Student: The target is the spore coat protein from Laceyella: MEQLTQEELLKLEELLELEALSIKKTQAAINEGNETEWEPLLTEALTMHKQHLQQLIDQLRNHSGQARMQH

The starting nanobody, numbered sequentially along its chain, is: EVQLQASGGGLVQPGGSLRLSCAASGIAVSKILGSWYRQAPGKQREVVATIVPEGIAVYQDSVEGRFTISRDMAKNTVYLQMNSLKPEDTAVYFCNALPLRGRLPDYWGQGTQVTVSS

Modelled complex:
């Protein structure tokens, strides 16, 4: 069982914000529809960013669950 | 004191829709990871949908395309719109709030029963 330090928790939260912004930018590019030859790459990038976001969320949840149990 | 009040469950036929609400007090829904979990009889509680402070949502594969998590900042409420409901969606649904940028524990609402049967 690994417990996150304060610094590691802050970095996870910063990465979560960055991934969410990347998703917004990628989705906006897809929604504009001017990049038809790039759309498969944009869709793949969107999928990858969403997977990374889910992984960060899972890590934050595991940390929260561990903290709750320690109380 | 942080409190989450979940509501909106009920009995619906397959193909029907429900909207769950999670009204929050003591914490702003704009500053949390807001999640809906569900627990079916005899199964472990599982996450269904999560919305981050930036407004991006992620979903469990089995509900993507059918469920939508959203927020209303004025009412300080997180929603789960559930469309095209199936019998396997039958469960007690719980909302969860995980505060970010603070070392606070997460908070849980009481469960609300959703039953999908013909």
């Amino acid at each position: 069982m690994e417990q996150l330090t304060q610094e590691e928790l802050l970095k996870l939260e910063e990465l979560l914000e960055l991934e969410a912004l990347s998703i917004k930018k990628t989705q906006a590019a897809i929604n504009e529809g001017n990049e038809t030859e790039w759309e498969p790459l944009l869709t793949e990038a969107l999928t990858m960013h969403k997977q990374h976001l889910q992984q960060l969320i899972d890590q934050l949840r595991n940390h929260s669950g561990q903290a709750r149990m320690q109380h | 004191e942080v409190q989450l009040q979940a509501s909106g469950g009920g009995l619906v036929q397959p193909g029907g829709s429900l909207r769950l609400s999670c009204a929050a007090s003591g914490i702003a829904v704009s500053k949390i990871l807001g999640s809906w979990y569900r627990q079916a009889p005899g199964k472990q509680r599982e996450v269904v949908a999560t919305i981050v402070p930036e407004g991006i949502a992620v979903y469990q594969d089995s509900v993507e395309g059918r469920f939508t998590i959203s927020r209303d900042m004025a009412k300080n409420t997180v929603y789960l719109q559930m469309n095209s409901l199936k019998p396997e969606d039958t469960a007690v649904y719980f909302c969860n709030a995980l505060p970010l940028r603070g070392r606070l524990p997460d908070y849980w609402g009481q469960g609300t029963q959703v039953t999908v049967s013909s």

Tutor: All structures and binding effects here are computed predictions, with no measurements behind them.

Student: What happens with the binder substitutions Ile56 to Leu and Asp106 to Glu?

Tutor: The design underperforms the starting parent in silico. In CDR2, Ile56 rests against the target's Ala20, Ile23, Lys24 and Leu53, and leucine loses Lys24. In CDR3, Glu106 trades a salt bridge with target Arg68 for a hydrogen bond to Ser64. The pose also shifts, and binder Tyr37 loses its hydrogen bond to target Arg61. Either substitution could be responsible.

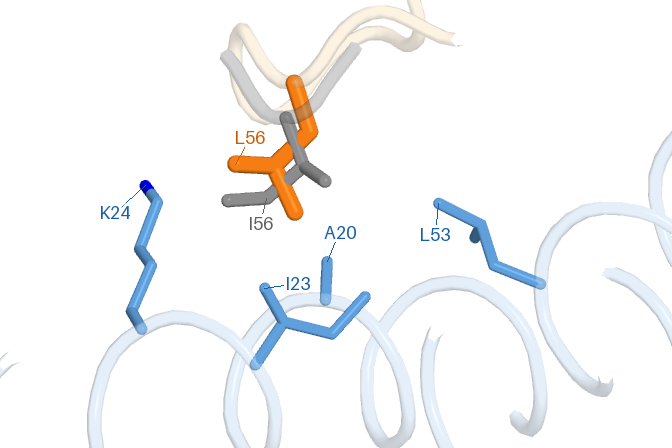
Ile56 to Leu beside target Ala20, Ile23, Lys24 and Leu53, with the old side chain gray, the new one orange and target residues blue. Dashes in these pictures mark polar contacts in a single prediction; only those that persist from model to model count as bonds in the text.

Student: And Ile56 to Thr with Leu98 to Met?

Tutor: That scores far below the parent. Thr56 keeps only target Ala20 and Ile23, and its hydroxyl may suit this largely nonpolar patch poorly. Met98, in CDR3, extends from target Leu60 to Arg61 and Ser64, so touching more residues does not guarantee a better design.

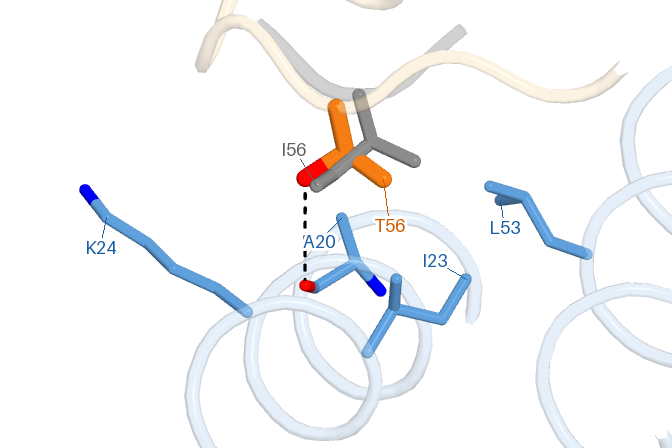
Ile56 to Thr near target Ala20, Ile23, Lys24 and Leu53.

Student: What about Thr50 to Ser with Ile56 to Leu?

Tutor: The modelled interaction gets weaker. Thr50, in CDR2, leans on target Ile57 and hydrogen-bonds to Arg61, whereas serine, lacking the methyl group, only grazes them. Leu56 meanwhile loses target Leu53. Both plausibly loosen the fit against the helices.

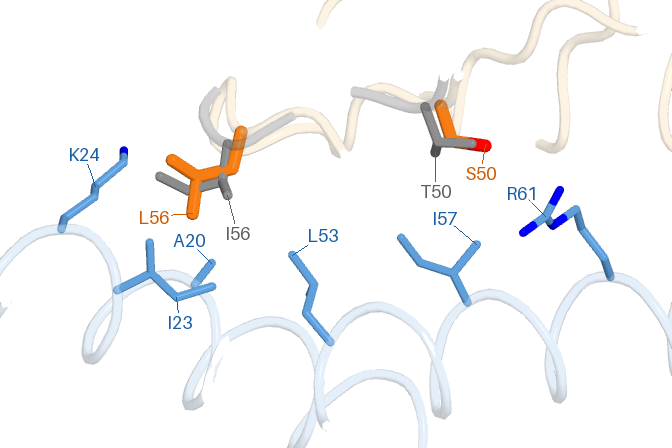
Thr50 to Ser and Ile56 to Leu with target Ala20, Ile23, Lys24, Leu53, Ile57 and Arg61.

Student: How do Arg101 to Ile and Arg103 to Lys fare in CDR3?

Tutor: They are predicted to be damaging together. Arg101 makes a salt bridge with target Glu17 and a backbone hydrogen bond to Glu13, while isoleucine holds no lasting contact. Lys103 keeps target Gln6 and adds Arg68 and Gln70. Removing a positive charge from beside an acidic helix is the likelier cost.

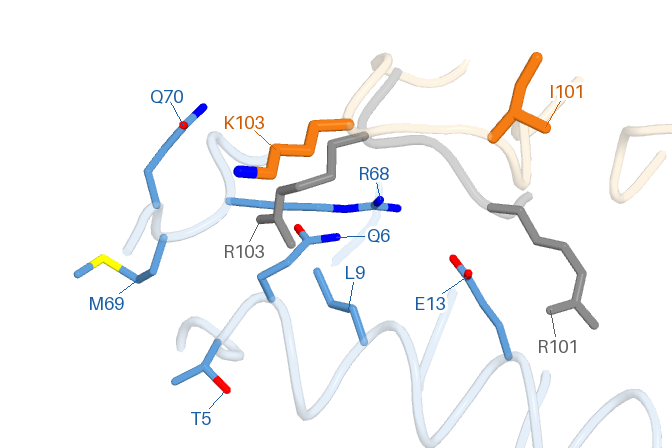
Arg101 to Ile and Arg103 to Lys with target residues including Gln6, Glu13, Arg68 and Gln70.

Student: What comes of Val58 to Arg with Leu100 to Phe?

Tutor: The pair is predicted to be tolerated, with no real gain, so the parent stays. Phe100, in CDR3, spreads from target Glu13 onto Leu16 and Glu17. Arg58, in CDR2, keeps target Leu53 and adds Ile57 and Lys50, but brings its charge near that lysine's. Repulsion might offset the added packing.

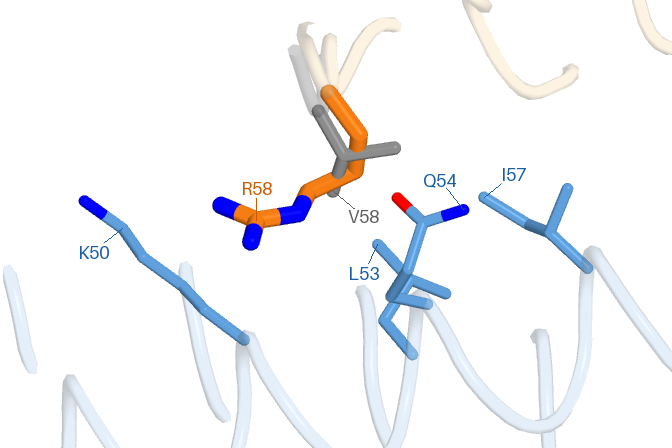
Val58 to Arg near target Lys50, Leu53, Gln54 and Ile57.

Student: And Leu100 to Glu with Asp106 to Arg?

Tutor: This design underperforms badly in silico, and its placement is too uncertain to read contacts. In the parent, Leu100 lies against target Glu13 and Asp106 pairs with Arg68, so each substitution could bring like charges together.

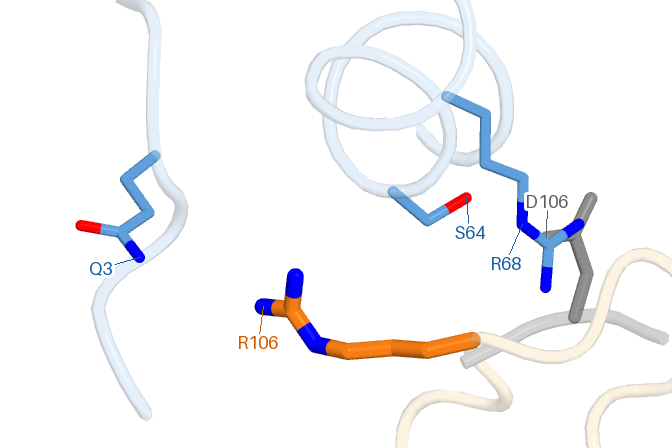
Asp106 to Arg with target Gln3, Ser64 and Arg68.

Student: What does Ile56 to Leu do alongside Arg103 to Val?

Tutor: It scores below the parent. Leu56 loses target Leu53, and the short Val103 hardly reaches Gln6, which arginine lay against. Every design with Leu56 has fallen behind, suggesting that its branching fits less well, though it never appears alone.

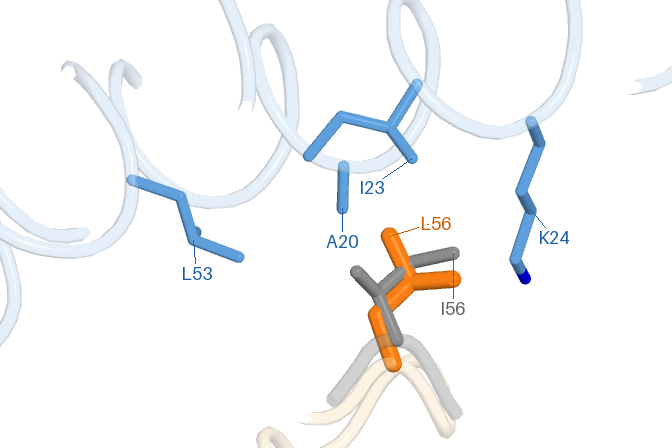
Ile56 to Leu among target Ala20, Ile23, Lys24 and Leu53.

Student: How about Leu33 to Ile with Gly102 to Ser?

Tutor: The modelled interaction is essentially unchanged, and neither is kept. Leu33, in CDR1, touches target Leu60, while isoleucine only brushes Leu16, Ile57 and Leu60. Gly102, in CDR3, skims target Glu13, and serine makes no consistent contact. Neither parent contact seems critical.

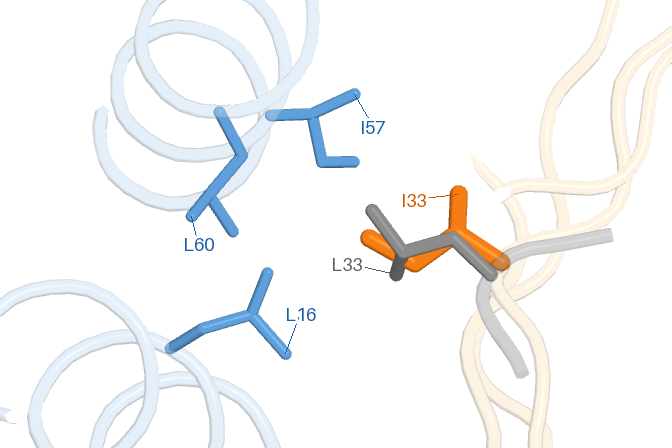
Leu33 to Ile near target Leu16, Ile57 and Leu60.

Student: And Leu33 to Phe with Val58 to Tyr?

Tutor: These are predicted to be severely damaging, and no reliable binding arrangement emerges. The parent's side chains meet target Leu60 and Leu53, respectively. Rigid rings may crowd those helical surfaces, whereas the flexible Arg58 was accommodated.

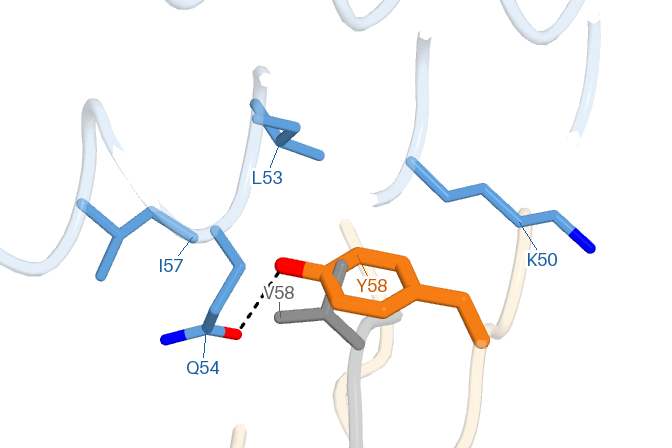
Val58 to Tyr beside target Lys50, Leu53, Gln54 and Ile57.

Student: What happens with Ile56 to Lys and Val58 to Leu?

Tutor: The design scores far below the parent, without a trustworthy pose. Both parent residues touch target Leu53. Lys56 would put a charge into that nonpolar patch, close to target Lys24, which is a plausible cause, although Leu58 may contribute.

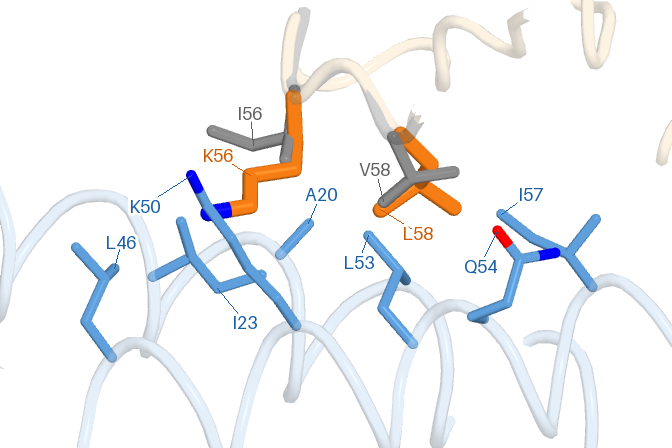
Ile56 to Lys and Val58 to Leu, laid onto the parent's pose, with target residues including Ala20, Ile23, Lys50 and Leu53.

Student: What about Glu54 to Pro with Ile56 to Thr?

Tutor: The modelled interaction weakens. Glu54, in CDR2, sits close to the like-charged target Glu17, but also touches Ala20 and hydrogen-bonds to Lys24 through its backbone. Proline removes the charge and keeps only the Glu17 contact. The pose shifts, Thr56 exchanges target Ile23 and Leu53 for Leu21, and binder Ser35 and Val47 lose target Arg61. Any relief from repulsion seems outweighed.

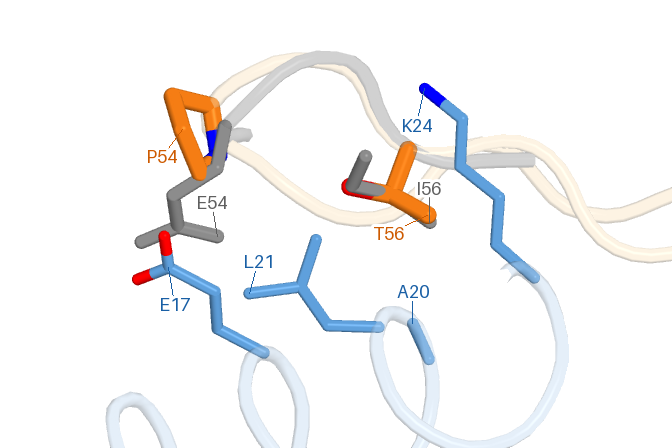
Glu54 to Pro and Ile56 to Thr, with the parent laid onto the new pose, near target Glu17, Ala20, Leu21 and Lys24.

Student: And Ser35 to Arg with Thr50 to Val?

Tutor: That underperforms by a wide margin in silico, with no dependable pose. Ser35, in CDR1, and Thr50 both hydrogen-bond to target Arg61 in the parent. Valine has no hydroxyl, and arginine would bring bulk and positive charge, so the pair probably spoils the site that receives Arg61.

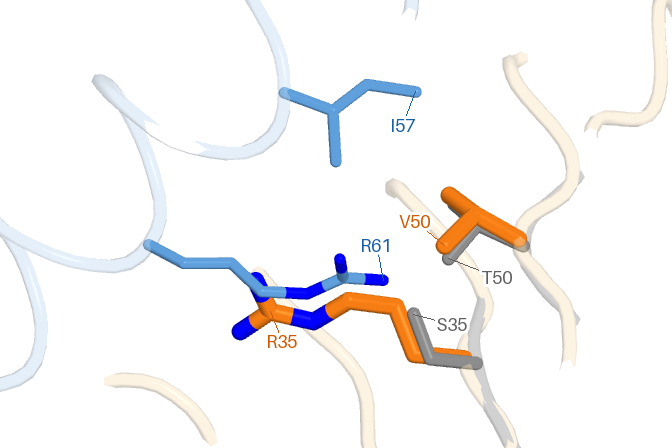
Ser35 to Arg and Thr50 to Val, laid onto the parent's pose, with target Ile57 and Arg61.

Student: How does Ser35 to Gly with Leu98 to Ile compare?

Tutor: It scores about level with the parent, which stays. Gly35 gives up the hydrogen bond to target Arg61, but binder Thr50 gains packing against that arginine. Ile98 moves from target Leu60 to Arg61 and Ser64. The Ser35 bond appears dispensable, at least in this combination.

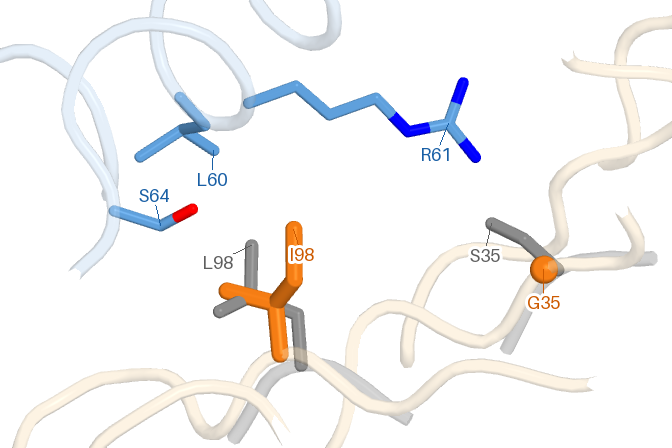
Ser35 to Gly and Leu98 to Ile around target Leu60, Arg61 and Ser64.

Student: What do Pro105 to Val and Asp106 to Ser do?

Tutor: The design outperforms the parent in silico and replaces it. Pro105, in CDR3, scarcely meets target Arg68, whereas valine lies along Gly65, Gln66 and Ala67. Ser106 gives up the Arg68 salt bridge but forms backbone-to-backbone hydrogen bonds with target Gly65 and Ala67. Binder Leu104 also gains target Leu60 and His63. Replacing proline may free CDR3 to pair with the target's loop, though the substitutions' effects cannot be separated.

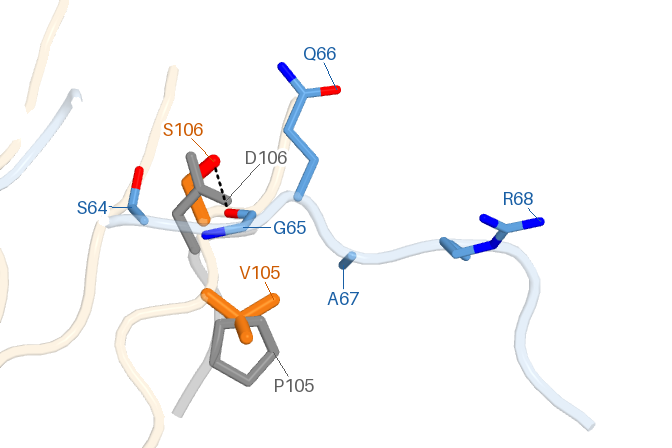
Pro105 to Val and Asp106 to Ser along target Ser64, Gly65, Gln66, Ala67 and Arg68.

Student: From that parent, what about Leu104 to Phe with Tyr107 to Trp?

Tutor: This scores below it. Phe104 retains leucine's contacts with target Leu60, His63 and Ser64, keeps the backbone bond to Gly65, and adds Leu9. Trp107, also in CDR3, touches target Ala67 as tyrosine did. The contacts do not explain the decline.

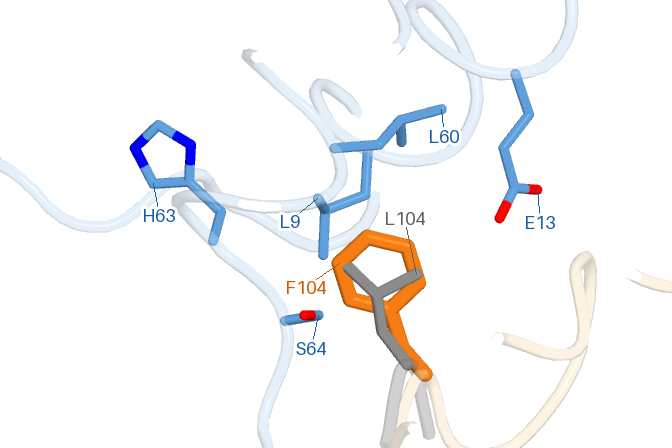
Leu104 to Phe among target Leu9, Glu13, Leu60, His63 and Ser64.

Student: And Ile56 to Val with Leu100 to Phe?

Tutor: The modelled interaction gets stronger, and this becomes the parent. Valine, branched near the backbone like isoleucine and equally free of polar groups, preserves the contacts with target Ala20, Ile23, Lys24 and Leu53. Phe100 extends from target Glu13 to Leu16, Glu17 and Leu60, while binder Leu104 loses Leu60. The ring's reach across both helices may help, but it brought no net gain alongside Arg58, so neither substitution earns sole credit.

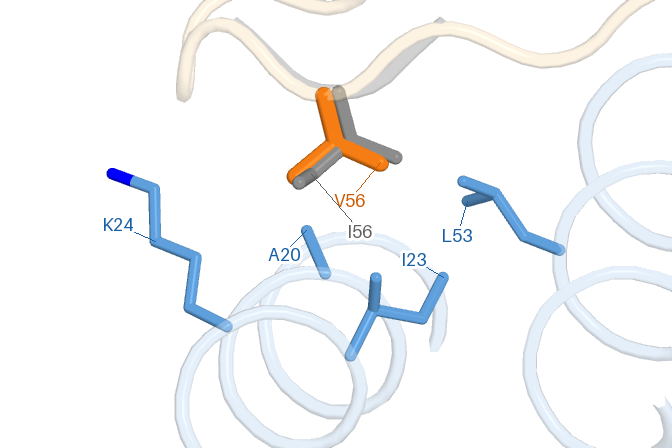
Ile56 to Val against target Ala20, Ile23, Lys24 and Leu53.

Student: What follows from Thr50 to Phe with Gly102 to Met?

Tutor: They are predicted to be highly damaging. Phe50 touches target Gln54, Ile57 and Arg61 but lacks threonine's hydrogen bond. Binder Ser35 and Val47 lose Arg61, and Val52 loses target Ile57, suggesting that the ring pushes its neighbors away. Met102 merely grazes target Leu9.

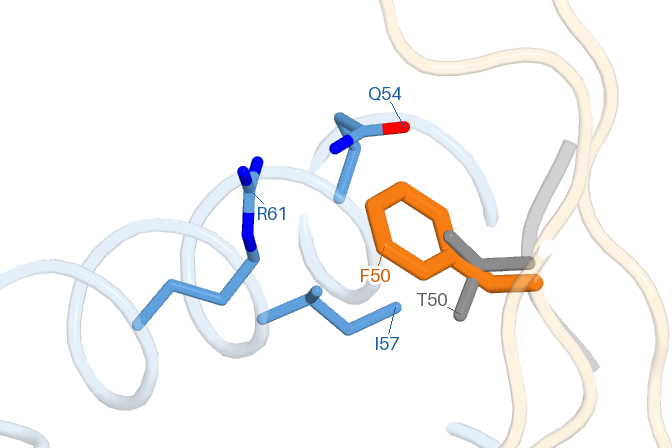
Thr50 to Phe beside target Gln54, Ile57 and Arg61.

Student: And Arg101 to Thr with Leu104 to Glu?

Tutor: The modelled interaction becomes much weaker. Arg101 forms salt bridges with target Glu13 and Glu17 in this parent, while threonine only brushes Glu13. Glu104 still touches target Leu9, His63 and Ser64, but loses the backbone bond to Gly65 and puts negative charge near Glu13. Both changes seem ill-suited to this acidic surface.

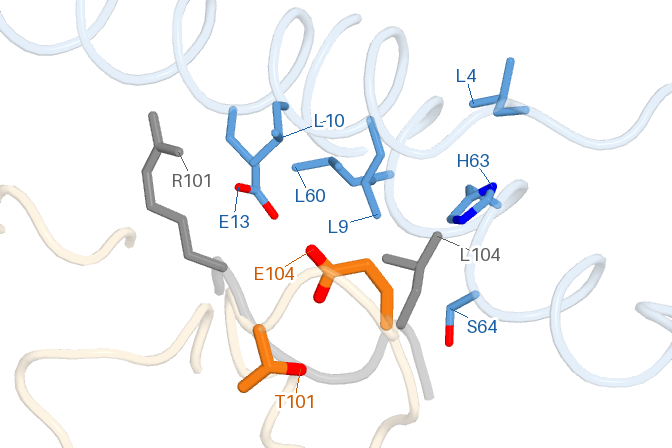
Arg101 to Thr and Leu104 to Glu with target residues including Leu9, Glu13, His63 and Ser64.

Student: Which design is best overall?

Tutor: The one carrying Ile56 to Val, Leu100 to Phe, Pro105 to Val and Asp106 to Ser. It scores far above the start, with a confidently predicted interface: EVQLQASGGGLVQPGGSLRLSCAASGIAVSKILGSWYRQAPGKQREVVATIVPEGVAVYQDSVEGRFTISRDMAKNTVYLQMNSLKPEDTAVYFCNALPFRGRLVSYWGQGTQVTVSS

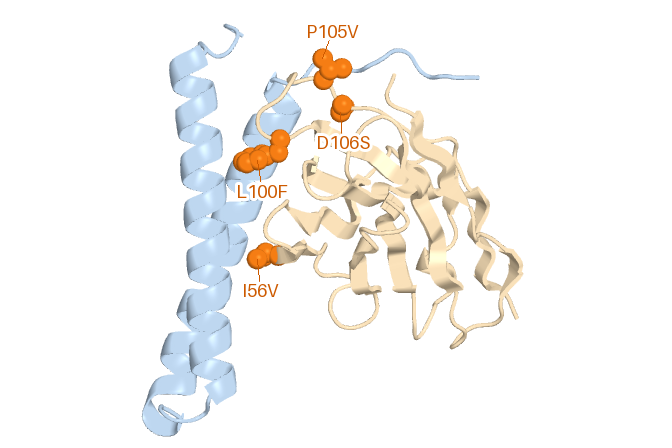
The final complex, with the target pale blue, the binder pale orange and side chains that differ from the start as orange spheres.

Student: So what does this target want from a binder?

Tutor: The predictions favor compact nonpolar side chains against its helices: binder Val52, Val56 and Val58 around target Leu53, with Val56 also covering Ala20 and Ile23. Target Arg61 is held by binder Ser35, Tyr37, Val47 and Thr50, and every design replacing that small, hydroxyl-bearing threonine falls behind.

In CDR3, they favor Phe100 reaching target Leu16 and Leu60, positive Arg101 facing Glu13 and Glu17, and Leu104, Val105 and Ser106 following the target's Gly65 to Ala67 loop with backbone hydrogen bonds.

They disfavor designs with bulk at binder positions 35 or 50, leucine or polar residues at 56, rings at both 33 and 58, or acidic residues at 100 or 104. Since the substitutions come in pairs, each preference remains an inference.